The target is a DoxX family protein from Actinomycetes.

Target sequence: MKMVRVVSRLLTGSAFAVLGFDALQTPGGRVDQAASTLGVLRNVVPLPENDELLVRANGAAQTAAGVALALGRFPRLSALTLAGSLIPTTYAGHAFWKIDDPAQSKAQRVQFLKNAAMLGGLLLLSIDGD

Starting binder sequence: HEESEERKEELKEELLAILRAIVILLDALAKELGSSAIEEAYESVEGFVEFIEKNADVFSNEALEDMVAGAKERAEELEEILEEVRAENQ

Structure prediction before any mutation:
Amino acid sequence: MKMVRVVSRLLTGSAFAVLGFDALQTPGGRVDQAASTLGVLRNVVPLPENDELLVRANGAAQTAAGVALALGRFPRLSALTLAGSLIPTTYAGHAFWKIDDPAQSKAQRVQFLKNAAMLGGLLLLSIDGD
Amino acid sequence: HEESEERKEELKEELLAILRAIVILLDALAKELGSSAIEEAYESVEGFVEFIEKNADVFSNEALEDMVAGAKERAEELEEILEEVRAENQ
């Protein structure tokens, strides 16, 4: 439906643009969170050794894809880019099965499930053409 | 350079005007439908307006031109949708 397509793209794209820009400008603790995941990724994909650069680059990609999605520019590619970014980010920050403390594990499980729901929405956006 | 920056300010102001119109259209649509999901959308676009107000300089003039065109298309689509919804509610 045209209304749901326009509204969902505006909602989702705007949110990721703002959040992605925060990571681009102020990576903060995201660099330390990402270190283990980036180490694993380097075993299968050639990535630069600079973790801060990769966190900032991911934030820039989220910003650009979020803007494009919100405004209907390349919406399928933009949604795929956001989905591709969300998967390693979720693993880096919310791997609840690695946490021994039950209370902390449950809190991270909630965040993981919220990101999984967002991933599902992004996958639908990525196949919703016109 | 100064011509490029003057153009950027024009594009920024045009984009902001259109985005603010989109916020108004989403608010009206949310009220017509009683939809909290559409309410979330207009709040998200309000955040995007603030992002552009503060950070338009990170985009090239060409990128801003594309953003203006996309925003115009979204605003036109929302206007049509709102008119259809109001016609159905009468």

All structures and binding effects here are computed estimates that only experiments could confirm.

Q: Tell me plainly whether the binder changes L26Y and A37W help or harm predicted binding.

A: They harm it greatly. L26 in helix 1 grazes target V7 and L10, and A37 in helix 2 grazes target L11. With both enlarged, no reliable complex emerges, perhaps because the rings lack room.

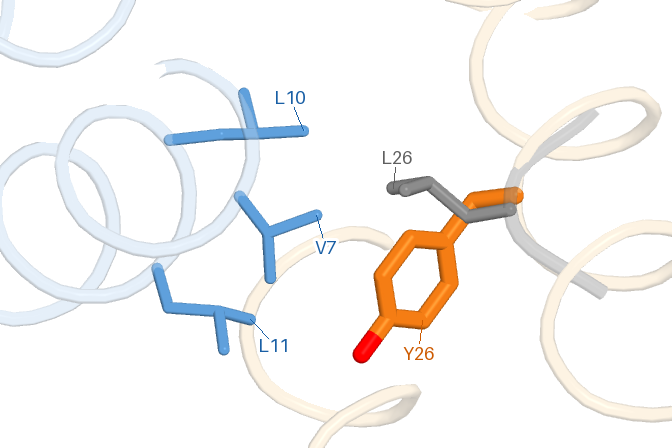
L26Y beside target V7, L10 and L11, with the old side chain gray, the new orange and target residues blue. Each close-up shows one of several predicted models, with close polar atoms joined by dashes; the text counts only contacts that most of the models share.

Q: Does the F48W, E80D variant show enhanced predicted affinity over the incumbent, still the starting design?

A: No, sharply diminished. F48 in helix 2 rests against target S14, A17 and V67, while E80 in helix 3 forms a salt bridge with target K2. The variant has no dependable pose. Tryptophan may be too bulky, or aspartate too short.

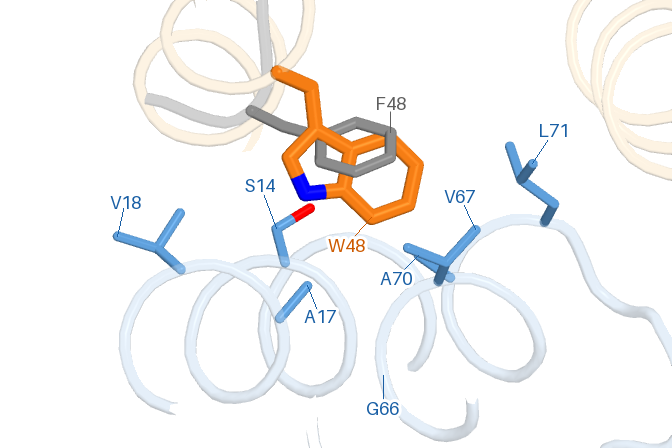
F48W with target S14, A17, V67 and L71.

Q: Determine whether predicted binding rises after L29R and F51A.

A: No, it falls steeply. L29 in helix 1 covers target M3, and F51 in helix 2 meets target F21. Adding charge at one oily contact and removing a ring from another plausibly explains why no convincing complex forms.

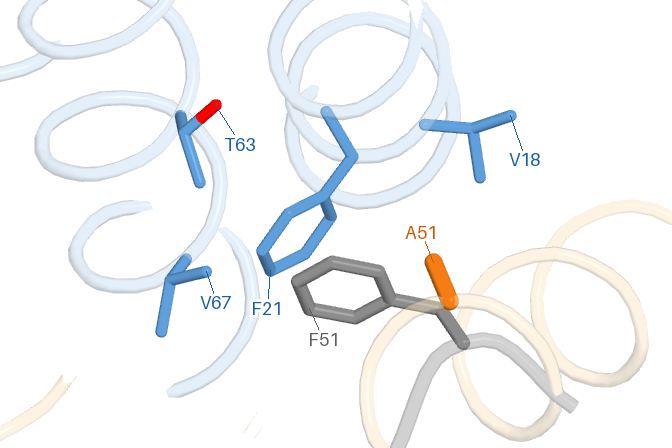
F51A near target V18 and F21.

Q: Would the F51M, E77D variant be expected to bind weaker than the incumbent, or stronger?

A: Stronger, most likely, and it becomes the incumbent. Flexible, nonpolar M51 keeps target F21 and adds A17. In helix 3, D77 retains the glutamate's contacts with target K2 and V6 and gains a salt bridge to K2. Nearby, binder F48 trades target A17 for L71. Either change could be responsible.

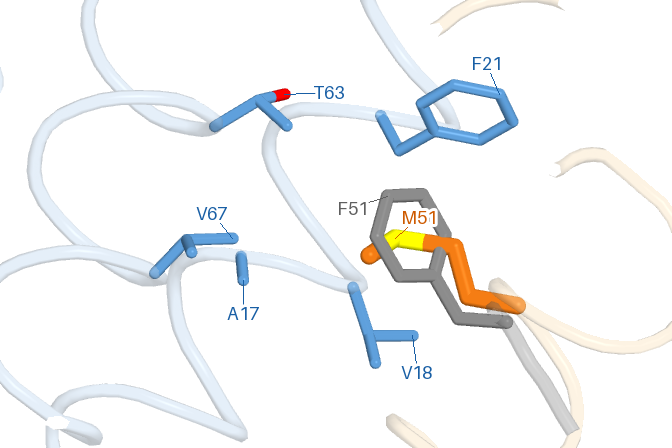
F51M with target A17, V18 and F21.

Q: Do F48R and G70M help or harm predicted binding?

A: They harm it badly. F48 lies against target S14, V67 and L71, while G70 in helix 3 brushes target L71 and R73. The variant finds no credible placement. Arginine may bury a charge on a largely nonpolar patch, or methionine may crowd the gap glycine leaves.

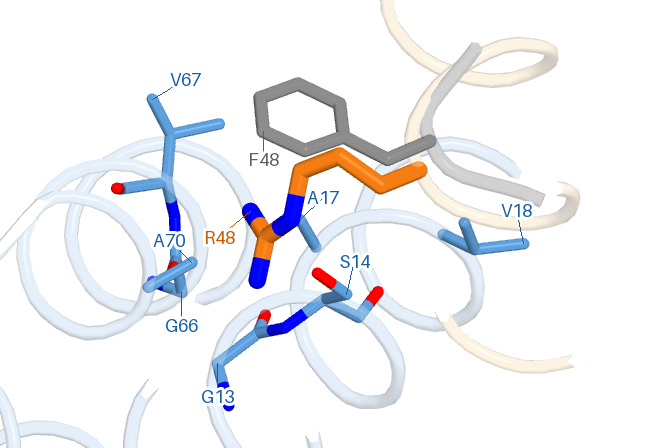
F48R, overlaid on the earlier design's pose, near target S14, A17 and V67.

Q: Is predicted affinity enhanced by E40A, S44A and N55H?

A: Yes, enhanced, and this round supplies the new incumbent. All three lie in helix 2. A40 settles against target L11, which E40 only skims, and A44 keeps serine's contact there. H55 stays on target F21 but loses asparagine's hydrogen bond to Q25. Alanines plausibly suit a leucine better than polar groups do, though no change is tested alone.

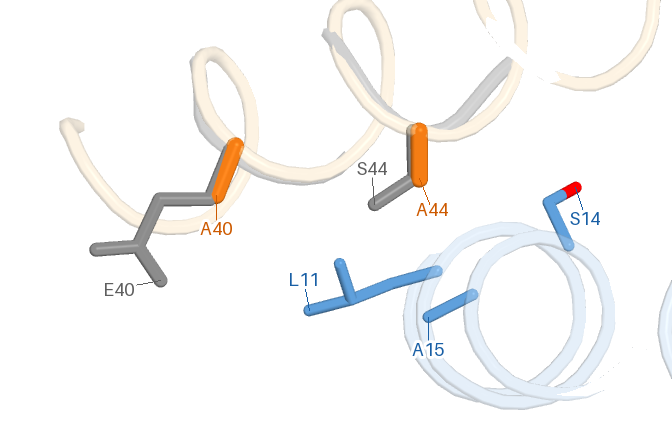
S44A and E40A beside target L11, S14 and A15.

Q: Determine whether modelled binding rises after L33E, D66V and A69E.

A: No, it stays flat. In helix 1, E33 touches target M3 as leucine does. In helix 3, V66 grazes target R73 like the aspartate, while E69 turns a faint contact with R73 into a salt bridge. The pairing brings no net gain, so the incumbent stays.

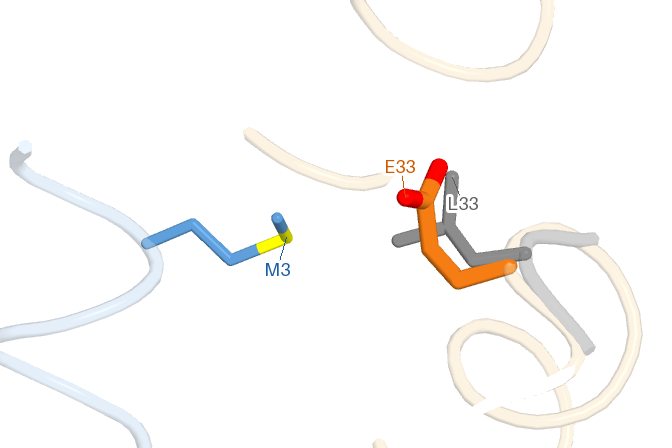
L33E beside target M3.

Q: Would the E62D, D66V variant be expected to bind weaker or stronger?

A: Probably neither; roughly equal. Position 62 in helix 3 has no lasting target contact with either acid, and position 66 still only brushes target R73, suggesting its charge matters little.

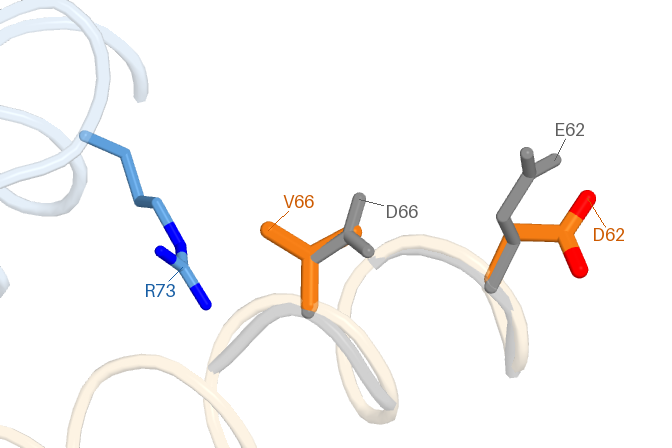
D66V and E62D, with target R73.

Q: Tell me plainly whether A44R and F48L help or harm predicted binding.

A: They harm it. R44 keeps target L11 and reaches A15, but L48 gives up phenylalanine's firm contacts with target V67 and L71 for glancing ones. Binder A40 also loses target L11, and loop residue F59 loses target F21. The long, charged arginine may unsettle helix 2, although this round cannot separate the two changes.

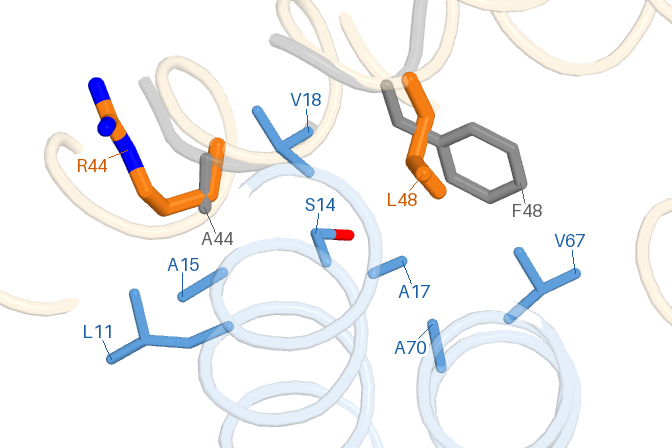
F48L and A44R with target L11, S14, A15 and V67.

Q: Does the Y42A, G47A variant show enhanced predicted affinity?

A: No, comparable. In helix 2, position 42 stays clear of the target, while alanine's methyl at 47 firms up a faint contact with target V18. Binder A40 and F59 lose target L11 and F21 respectively, perhaps offsetting that gain.

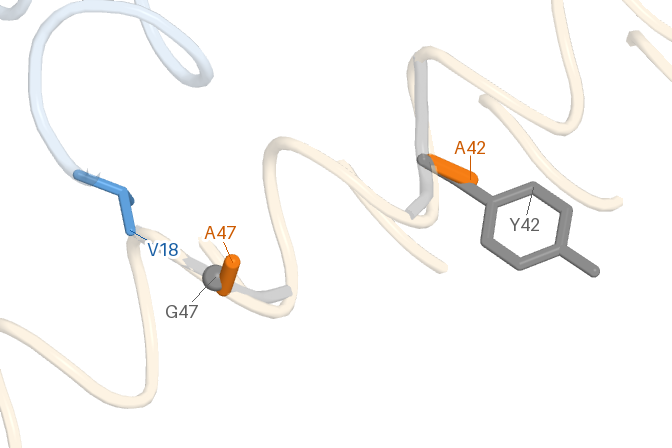
G47A and Y42A, with target V18.

Q: Does computed binding rise after A40V, D66M and R74M?

A: No, it falls drastically. A40 sits against target L11, D66 skims target R73, and R74 in helix 3 lies on target L71 and hydrogen-bonds to its backbone. The variant yields no trustworthy pose. Methionine's side chain cannot donate that bond, and branched valine may crowd L11, but the cause remains unresolved.

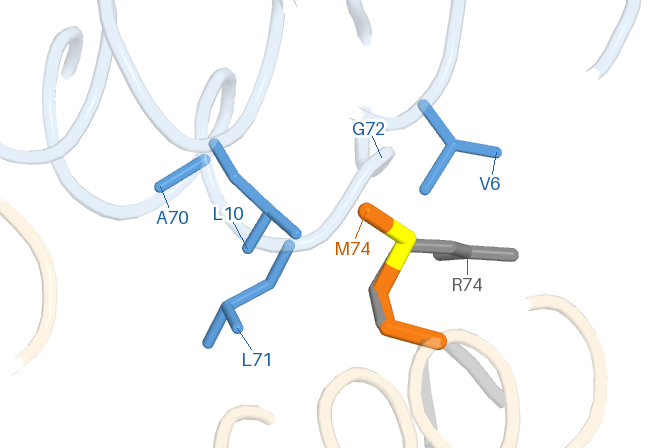
R74M near target A70, L71 and G72.

Q: Would F48L, A69E and V85A be expected to weaken or strengthen binding?

A: Probably neither. L48 rests on target S14 instead of V67 and L71, and binder F59 loses target F21 and T63. Meanwhile, binder E69 and D66 gain salt bridges to target R73, possibly compensating. Position 85 in helix 3 stays outside the interface.

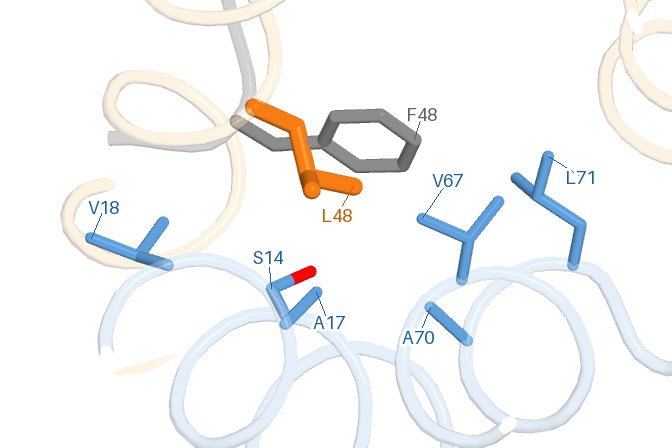
F48L with target S14, V67 and L71.

Q: Tell me plainly whether L16V, L33E and E39L help or harm modelled binding.

A: Neither, really. Positions 16 in helix 1 and 39 in helix 2 make no consistent target contact before or after. E33 again keeps leucine's contact with target M3, suggesting this position tolerates charge.

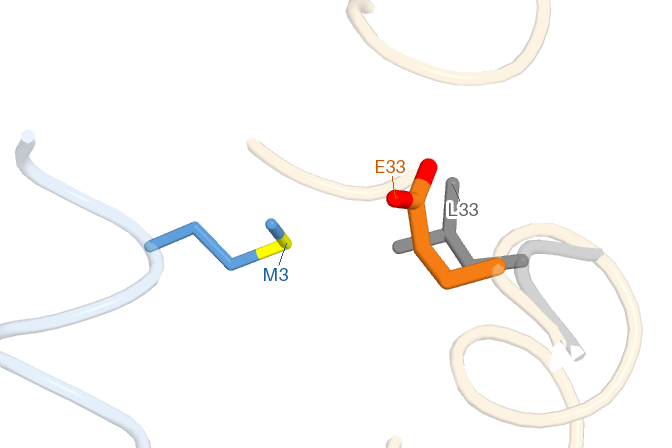
L33E next to target M3.

Q: Does the D27R, F48L, D66V variant show enhanced predicted affinity?

A: No, comparable. Reversing the charge at 27 in helix 1 creates no stable contact. L48 again shifts to target S14, and binder F59 loses target F21, while V66 now rests against target R73.

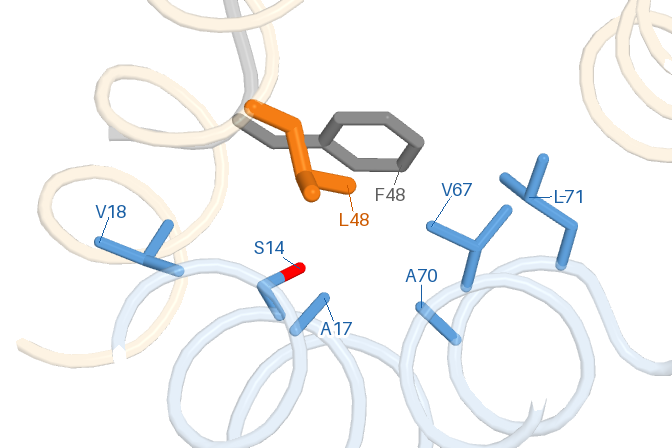
F48L among target S14, V18, V67 and L71.

Q: Determine whether predicted binding rises after S4N and V58A.

A: No, it stays flat. Position 4 in helix 1 remains off the interface. In helix 2, A58 preserves valine's contact with target F21, so a methyl group seems sufficient there.

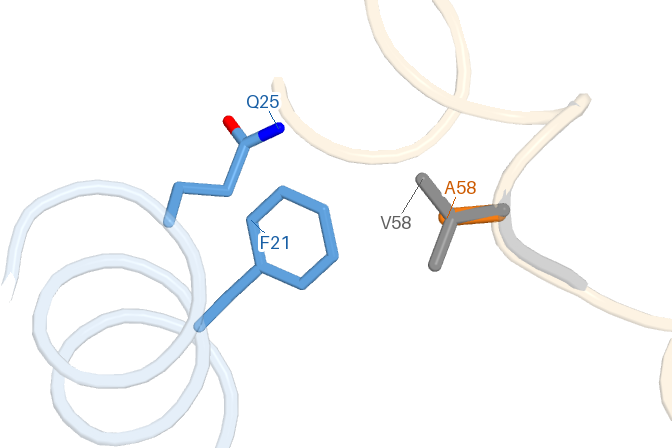
V58A with target F21 and Q25.

Q: Would the F48L, D66V variant be expected to bind weaker than the incumbent, or stronger?

A: Probably roughly equal. L48 exchanges target V67 and L71 for S14, V66 leans on target R73, and binder F59 loses target F21 and T63. Leucine is repeatedly tolerated at 48, which points toward A44R as the likelier liability in round 9.

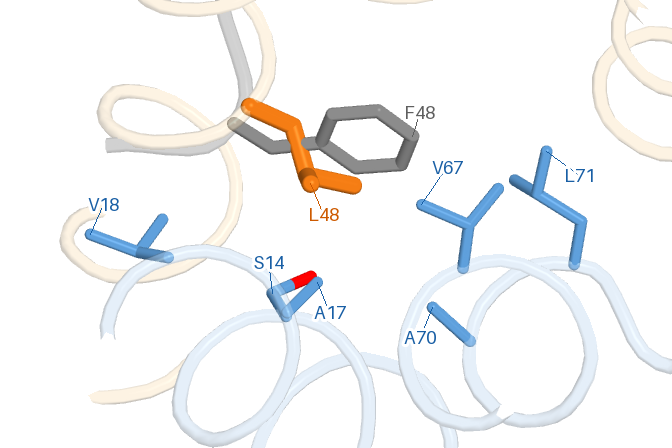
F48L near target S14, A17, V67 and L71.

The best design overall comes from round 6. It carries F51M, E77D, E40A, S44A and N55H, and is predicted to bind better than the start.

Final binder sequence: HEESEERKEELKEELLAILRAIVILLDALAKELGSSAIEAAYEAVEGFVEMIEKHADVFSNEALEDMVAGAKERAEDLEEILEEVRAENQ

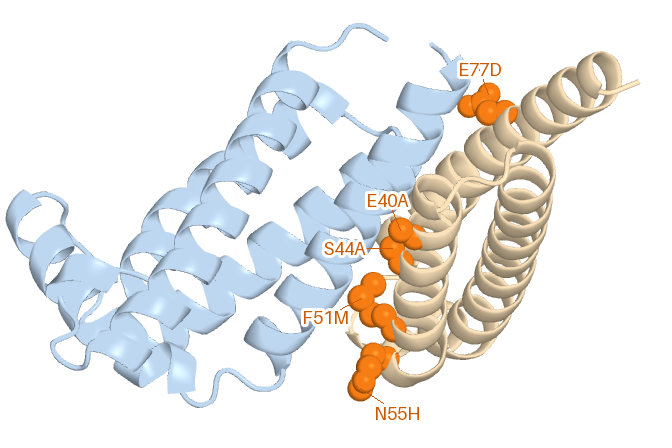
The final complex, with the target pale blue, the binder pale orange and side chains that differ from the start as orange spheres.

For this target, the predictions favor a mostly nonpolar binding face with polar anchors at its edges. Binder A40, A41 and A44 present small side chains to target L11, while L26 and V45 cover target L10. Binder F48 and M67 meet target V67 and L71, and phenylalanine or leucine seems to serve at 48. Binder M51, H55, V58 and F59 gather around target F21, and L29, L33 and I81 around target M3. At the edges, acidic D77 and E80 pair with target K2, and R74 holds the backbone of target L71.

Extra salt bridges to target R73 bring no net predicted gain. The predictions argue against large rings at binder positions 26 and 37, tryptophan at 48, arginine at 29, 44 or 48, alanine at 51, valine at 40, methionine at 70 and shortening E80 or losing R74. Each appears only alongside other changes, so these cautions remain inferences.